# Nanobody mutations against protocatechuate 3,4-dioxygenase subunit alpha

Target, protocatechuate 3,4-dioxygenase subunit alpha from Mycobacterium ahvazicum (possibly a single domain): MPCAAELVRDSDAGTIRLHGTVYDGDETPVPDALVELWQAGDGCTGWGRAATDSDGHYGFTTVLPQHPPFFALTVFARGLLDRLFTRAYLPGADPGTDPVLGAVDAERRATLLCVPESRKDYRFDIRLQGRRETVFLAYRGAGG

Starting nanobody, numbered sequentially along its chain: EVQLVESGGGLVQAGGSLRLSCVASGIILSGSAMAWYRQPPGNERDWVATIYRTTRNYADSVKGRFTVSRDNAKNTLYLQMNSLEPEDTATYYCWDQARMIWGQGTLVTVSS

The two are predicted to dock like this:
Amino acid sequence: MPCAAELVRDSDAGTIRLHGTVYDGDETPVPDALVELWQAGDGCTGWGRAATDSDGHYGFTTVLPQHPPFFALTVFARGLLDRLFTRAYLPGADPGTDPVLGAVDAERRATLLCVPESRKDYRFDIRLQGRRETVFLAYRGAGG
Amino acid sequence: EVQLVESGGGLVQAGGSLRLSCVASGIILSGSAMAWYRQPPGNERDWVATIYRTTRNYADSVKGRFTVSRDNAKNTLYLQMNSLEPEDTATYYCWDQARMIWGQGTLVTVSS
């Protein structure tokens, strides 16, 4: 039911795809997870929603976020007591000027970064637990 | 601190080849991505290639001509560029996902 995953038409100049897989702690894809996206930007909707498919895959059609250069993501899945917050940063992000990135150890920063797969395709996998668990943010100061 | 240094750029005639190197001053994490971008004169940086684990992705304009690889023991990312065209003229930058840093760039000029 994720009809809000297309924030812009995919034929527009500057249109990009953000996609990835949600994994549990055993590297197993998580179907029926819900990913919400927020971004800053000129002239586009700042919000979208996509459910993961049977392979745990989610996707959005949107534009590159301006400043700051990240997508804010909220993840809901069965078995989570609360929703989880994270950020999908683009290659232009600078830990020297972003206090969230600056506070994360370098070895864990990769879990907050998109992988460019084309000029218009970015991959961001979300790992809910495990060895390479995605860094999750707490809005009340507890890390997640 | 940790730096990325590109080398191997220069002037080359169309149809020629160059091999770019990007040496990291620290350990490259094998589970993270590295990428090459290029900035043609007067233009914004443009994505060229990504290496992520065993996967390599290429821009359509370079597919079949460019090959990205890395040697984790040497902390080095490579870009082999064959069949160069004048449109490949740009400053080439490497990017390290784990450290979120860019190199200084190496200029490639392809003359006709």

All structures and binding outcomes described here are computed predictions, and none is a measurement.

## CDR3, CDR2 and the facing target loops

In step 1, the p.Met100Ile variant of the binder gains predicted affinity. Met100, in CDR3, lies against target residues Ala93, Pro95, Leu101, Arg109 and Leu113, a largely nonpolar patch formed by loops and helices. Isoleucine gives up Ala93 but keeps the rest. Its shorter, branched side chain may fill the patch with less flexibility to lose on binding. The variant becomes the running best.

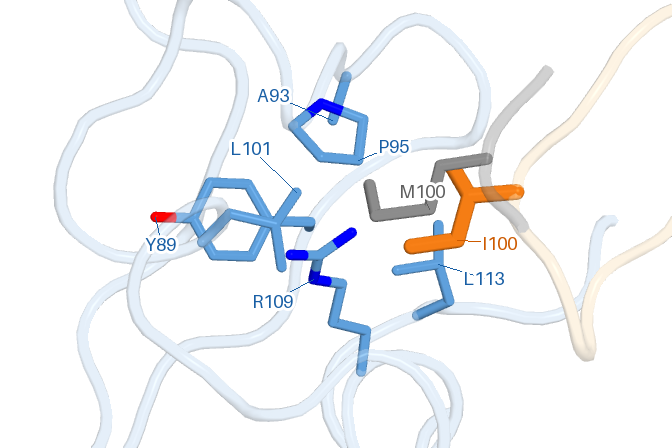
The p.Met100Ile site with target Pro95, Leu101, Arg109 and Leu113, showing the old side chain in gray, the new one in orange and target residues in blue. Throughout, dashed lines are the polar contacts of just the one model drawn; the text counts only contacts that most of the models share.

In step 2, under p.Thr50Arg, predicted binding to the target is much worse. Thr50, in CDR2, forms a hydrogen bond with the backbone of target Pro116. The variant cannot be placed reliably on the target, so its contacts are unknown. A long, charged arginine probably does not fit where a small hydroxyl-bearing residue approaches the target's main chain. Thr50 stays.

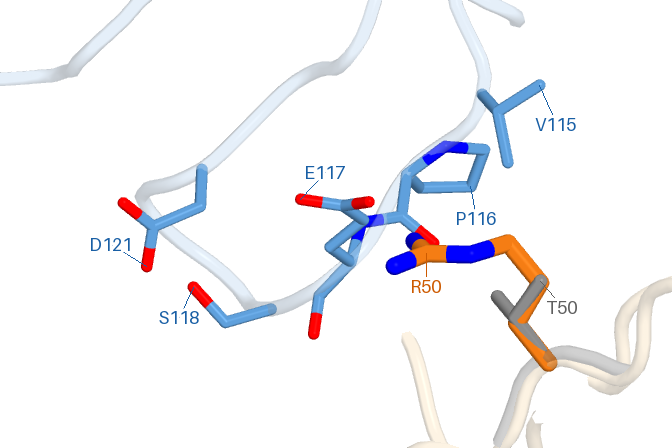
The p.Thr50Arg variant laid onto the earlier design's pose, with target Val115, Pro116, Glu117 and Ser118.

In step 3, relative to the running best, p.Gln97Phe makes the modelled interaction much weaker. Gln97, in CDR3, rests against target Ala110 and Leu113 and hydrogen-bonds to the backbone of the latter. No dependable binding geometry emerges for the variant. A phenyl ring cannot supply that bond and may also be too wide for the site. The mutation is dropped.

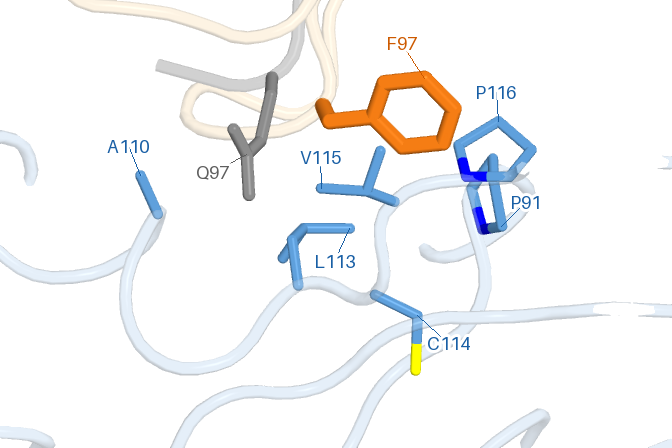
The p.Gln97Phe variant laid onto the earlier design's pose, with target Ala110, Leu113, Cys114 and Val115.

## CDR1, CDR2 and the target surface from Glu107 to Arg132

Step 4 combines p.Gly31Asp and p.Ala33Leu in CDR1, and binding is expected to fall sharply relative to the running best. Beforehand, Gly31 only grazes target Arg132, while Ala33 sits against target Val115. The variant's position on the target is uncertain. Aspartate could in principle pair with the arginine, and leucine could crowd the valine, but their effects cannot be separated. Neither is kept.

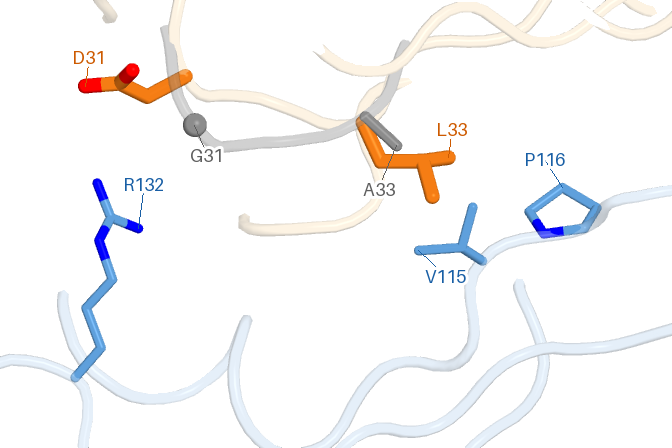
The p.Gly31Asp and p.Ala33Leu variant laid onto the earlier design's pose, with target Val115, Pro116 and Arg132.

In step 5, the p.Ala33Phe variant loses much of its predicted affinity. Here the methyl group touching target Val115 is enlarged with no accompanying mutation, and again no trustworthy complex results. This suggests that the position has room only for a small side chain, even though its partner is hydrophobic. That reading also fits the leucine of step 4. Ala33 is retained.

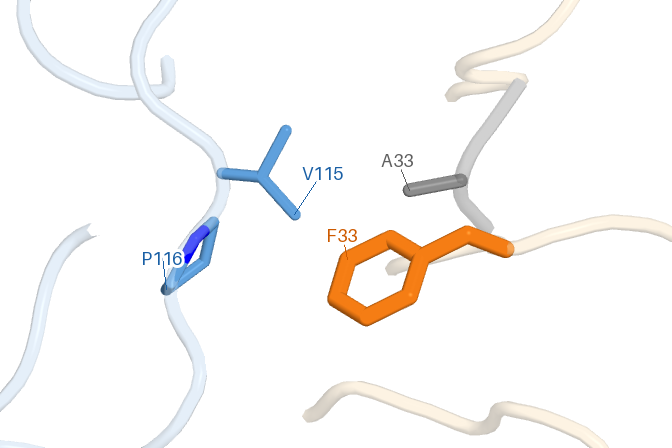
The p.Ala33Phe site with target Val115 and Pro116.

In step 6, under p.Ser32Trp and p.Ala98Gly together, predicted binding is better. Ser32, in CDR1, has no lasting contact with the target, whereas tryptophan spreads across target Ala110 and Thr111, both helical, and reaches Arg132. In CDR3, Gly98 skims target Ala106 and Ala110 just as alanine does. Elsewhere, binder Tyr52 leaves target Val115, and binder Asp46 loses its close packing with target Arg119. The broad indole surface is a plausible source of the gain, although this step cannot divide the credit. Both mutations enter the running best.

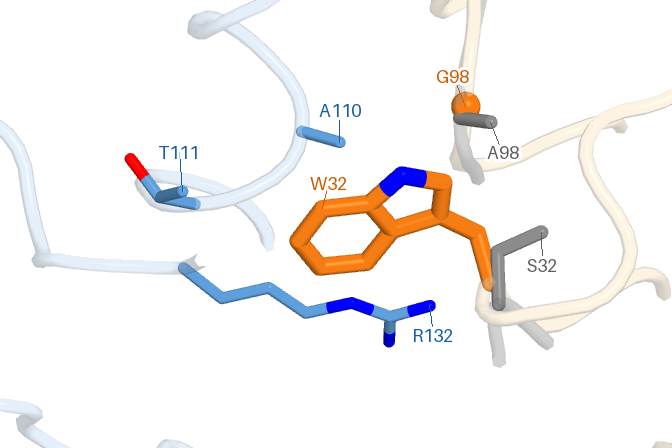
The p.Ser32Trp and p.Ala98Gly sites with target Ala110, Thr111 and Arg132.

In step 7, p.Tyr52Asp makes the predicted interaction stronger than that of the running best. Tyr52, in CDR2, by now only brushes target Arg132. Aspartate instead forms a salt bridge with Arg123, on a target strand. Binder Leu29 also comes to touch target Glu107, binder Trp47 settles against target Arg119, and binder Arg53 is no longer near the similarly charged target Arg127. An acidic residue appears to suit this arginine-rich surface, though the wider adjustments may contribute. Asp52 is carried forward.

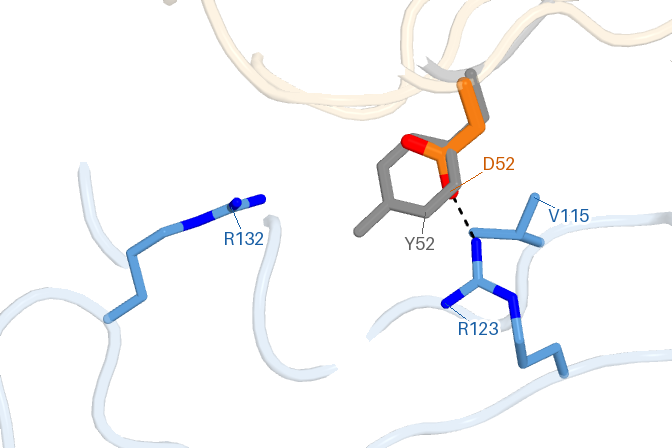
The p.Tyr52Asp site with target Val115, Arg123 and Arg132.

In step 8, with p.Leu29Phe, binding is expected to stay about level with the running best. Leu29, in CDR1, leans on target Glu107, while phenylalanine makes no persistent contact. A nonpolar side chain touching a charged helix residue evidently adds little here. With no gain, Leu29 remains.

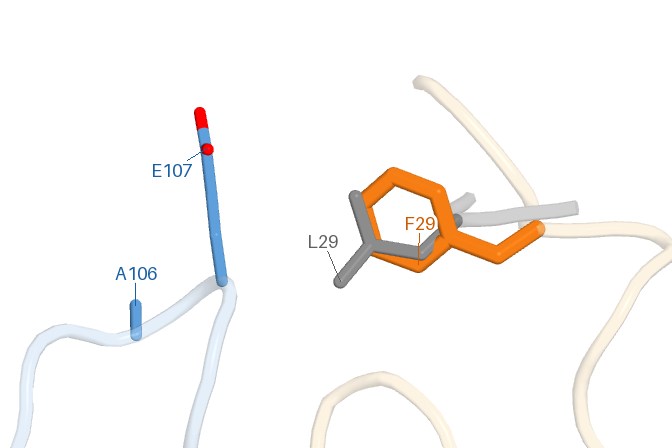
The p.Leu29Phe site with target Ala106 and Glu107.

In step 9, the p.Trp32Gly variant loses predicted affinity. Removing the indole removes this position's contacts with target Ala110, Thr111 and Arg132. The hydrogen bond from the binder's Gly31 backbone to target Arg132 also disappears, as does the contact of binder Leu29 with target Glu107. This single mutation supports a contribution from Trp32 itself, perhaps both in covering the target and in steadying CDR1. The tryptophan stays.

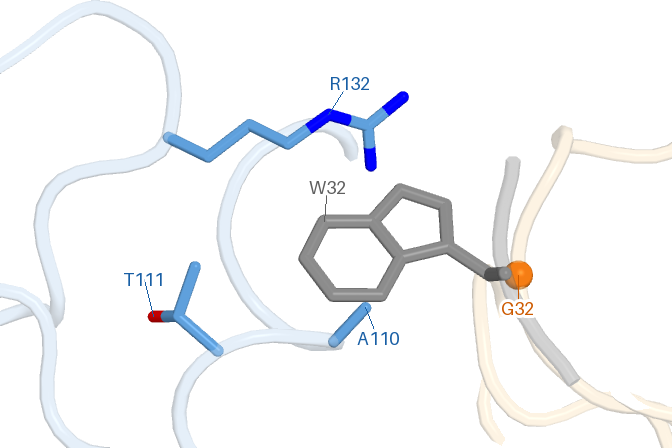
The p.Trp32Gly site with target Ala110, Thr111 and Arg132.

In step 10, under p.Asn57Arg, predicted binding is essentially unaffected. Asn57, in CDR2, lies alongside target Glu117, and arginine does the same without forming a salt bridge. Placing opposite charges side by side thus does not ensure a useful pairing. The running best keeps Asn57.

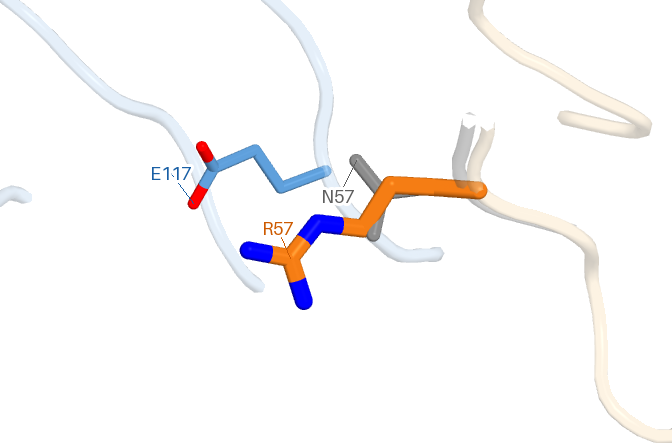
The p.Asn57Arg site with target Glu117.

In step 11, relative to the running best, p.Trp32Ile with p.Asn57Ser makes the modelled interaction far weaker. Isoleucine just reaches target Ala110 and abandons Thr111 and Arg132. Serine exchanges the asparagine's contact with target Glu117 for a hydrogen bond to that residue's backbone. Losing the indole is a likely cost, in line with step 9, but the drop is larger here and the serine's share is unknown. Both mutations are discarded.

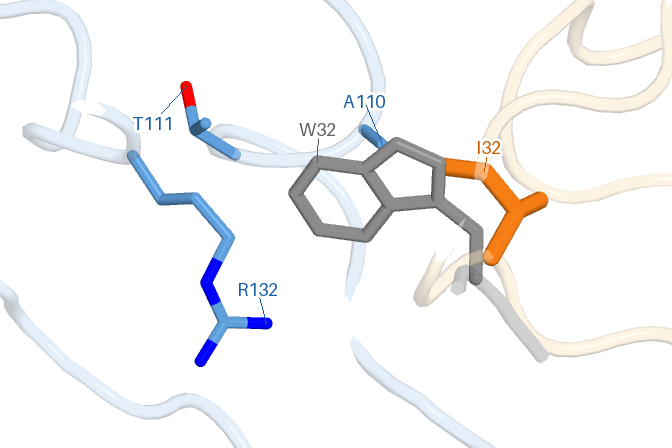
The p.Trp32Ile site with target Ala110, Thr111 and Arg132.

## The CDR loops and the target surface around Pro91, Ala110 and Pro116

Step 12 pairs p.Thr50Tyr with p.Gly98Ala, and binding is expected to decrease steeply. In the running best, Thr50 bonds to the backbone of target Pro116, and Gly98 sits at the fringe of target Ala106 and Ala110. The variant has no well-defined placement. Earlier designs accommodate Ala98, and step 2 also enlarges residue 50, so crowding by tyrosine is the likelier explanation, although it is not tested alone. The running best is unchanged.

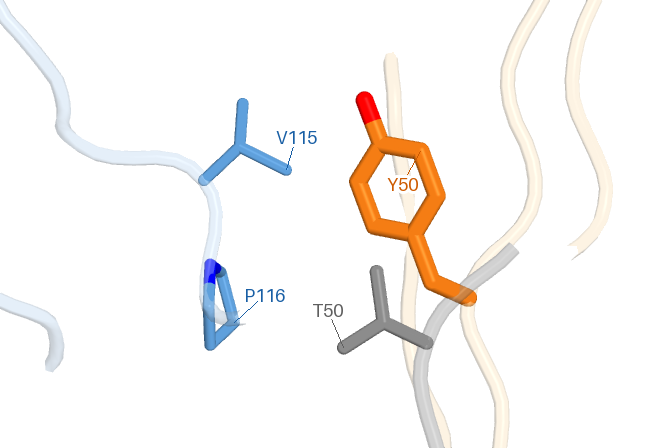
The p.Thr50Tyr site with target Val115 and Pro116.

In step 13, the p.Trp95Tyr variant suffers a large loss of predicted affinity. Trp95, in CDR3, contacts target Pro91, Leu113 and Pro116 and hydrogen-bonds to the Pro91 backbone. Tyrosine loses the bond and only skirts target Pro91, Gly92 and Leu113. Binder residues Leu29, Gly31 and Trp47 lose contacts too. A new hydrogen bond from binder Gln97 to the target Cys114 backbone and a salt bridge from binder Arg99 to target Glu107 do not compensate. The site seems to need both the breadth of the indole and its ring NH, and Trp95 is kept.

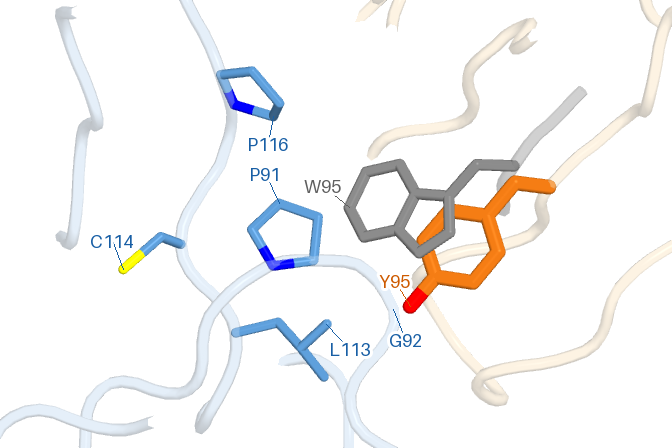
The p.Trp95Tyr site with target Pro91, Gly92, Leu113 and Pro116.

In step 14, under p.Arg99Pro, predicted binding is worse. Arg99, in CDR3, has only a glancing contact with target Ala106, and proline has no consistent partner. Binder Leu29 also leaves target Glu107. These small changes do not readily explain the result, and proline may instead constrain the CDR3 backbone unfavorably. Arg99 stays.

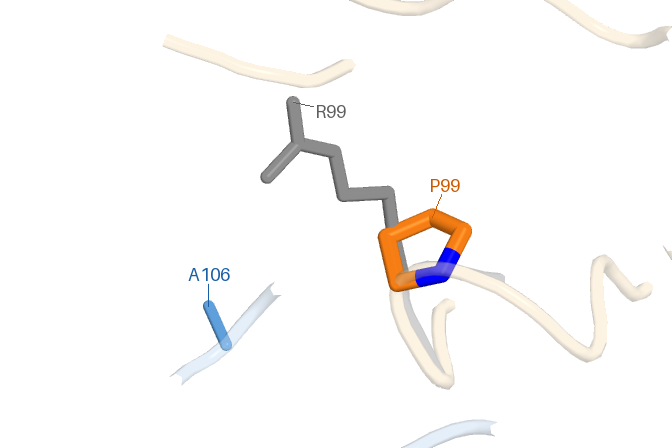
The p.Arg99Pro site with target Ala106.

In step 15, p.Gln97Lys makes the predicted interaction neither clearly stronger nor weaker than that of the running best. At this stage Gln97 hydrogen-bonds to the backbones of both target Ala110 and Leu113. Lysine keeps the Leu113 bond, still lies against both residues and adds contact with target Val115. A slender side chain ending in a hydrogen-bond donor appears sufficient, whether neutral or charged. The mutation brings no advantage and is not adopted.

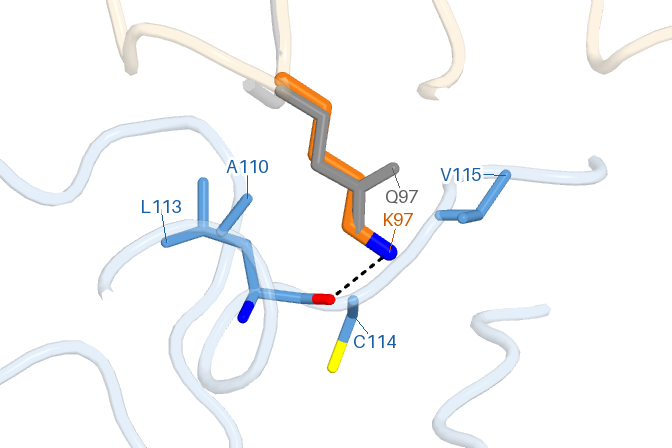
The p.Gln97Lys site with target Ala110, Leu113, Cys114 and Val115.

Step 16 introduces p.Ala35Pro and p.Gly98Leu, and binding is expected to decrease relative to the running best. Proline, in CDR1, meets target Pro116, with which Ala35 has no regular contact. Leu98 remains as marginal to target Ala106 and Ala110 as glycine is. Meanwhile, binder Trp95 loses both its bond to target Pro91 and its contact with Pro116, and binder Leu29 leaves target Glu107. Disturbance of Trp95 may outweigh the new contact, but either mutation could be responsible. Neither is retained.

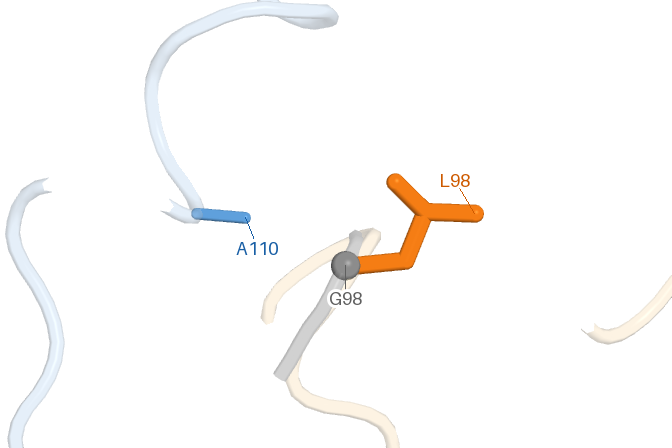
The p.Gly98Leu site with target Ala110.

In step 17, the p.Gln97Ile variant loses a great deal of predicted affinity. Isoleucine touches target Leu113 and Pro116, but it leaves Ala110 and cannot form the glutamine's hydrogen bonds. Binder Trp95 also loses its bond to target Pro91, and the contacts of binder Leu29 with target Glu107 and binder Trp47 with target Arg119 lapse. Taken with the phenylalanine and lysine variants, this suggests that position 97 needs a donor for the target backbone, which nonpolar contact cannot replace. Gln97 stays.

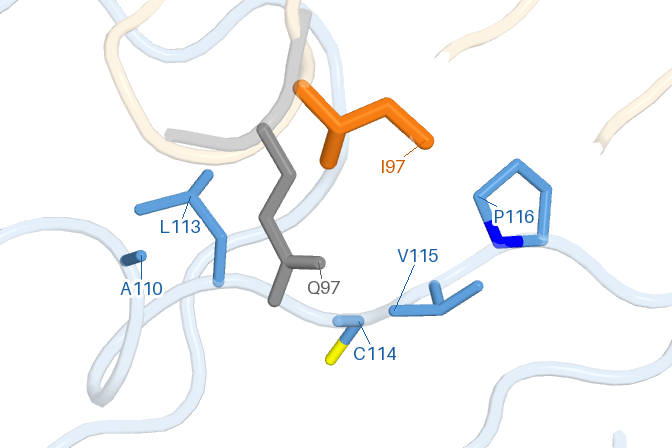
The p.Gln97Ile site with target Ala110, Leu113, Val115 and Pro116.

In step 18, under p.Gly31Val, predicted binding is about the same. The backbone hydrogen bond from Gly31, in CDR1, to target Arg132 gives way to a contact between valine and the same arginine. Binder Leu29 loses target Glu107, again at little apparent cost. The two ways of meeting Arg132 seem roughly equivalent, and Gly31 remains.

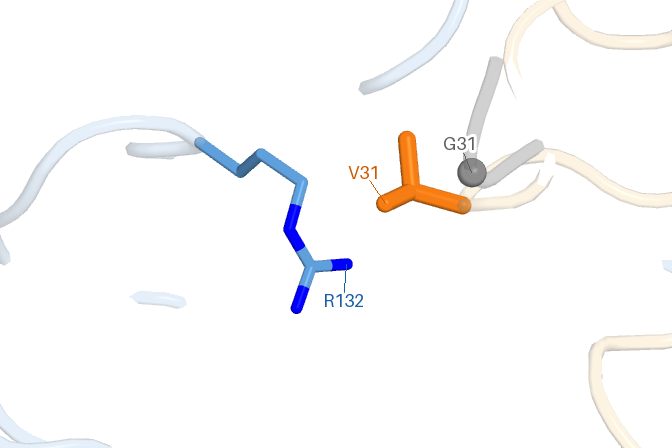
The p.Gly31Val site with target Arg132.

## The interface as a whole

The overall best design is that of step 7, carrying p.Ser32Trp, p.Tyr52Asp, p.Ala98Gly and p.Met100Ile. It is predicted to bind far better than the starting nanobody, and its interface is modelled with confidence.

Final sequence: EVQLVESGGGLVQAGGSLRLSCVASGIILSGWAMAWYRQPPGNERDWVATIDRTTRNYADSVKGRFTVSRDNAKNTLYLQMNSLEPEDTATYYCWDQGRIIWGQGTLVTVSS

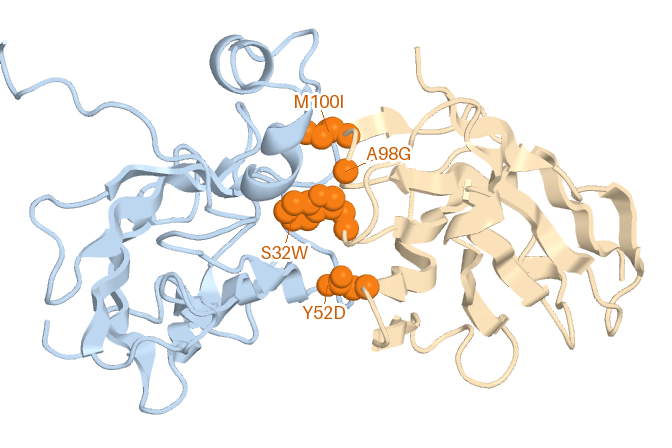
The whole final complex, with the target in pale blue, the binder in pale orange and side chains that differ from the start as orange spheres.

The predictions favor a binder that covers the target's nonpolar patches while hydrogen-bonding to its backbone. In CDR3, this means tryptophan at position 95 against target Pro91, Leu113 and Pro116, and isoleucine at 100 in the patch around target Pro95 and Leu101. Position 97 calls for a slender donor, glutamine or lysine, that reaches the target Leu113 backbone. In CDR1 and CDR2, they favor tryptophan at 32 over target Ala110, Thr111 and Arg132, and aspartate at 52 opposite target Arg123. Small residues suit the close approaches, with alanine at 33 against target Val115 and threonine at 50 bonded to target Pro116. The binder's framework residues Asp46, Trp47 and Trp102 also take part in the modelled interface but are not varied.

Binder positions 29, 31 and 57 each accept a substitution with little predicted effect. The predictions argue against bulky residues at 33 or 50, purely nonpolar residues at 97, proline at 99, and smaller side chains in place of the tryptophans at 32 and 95.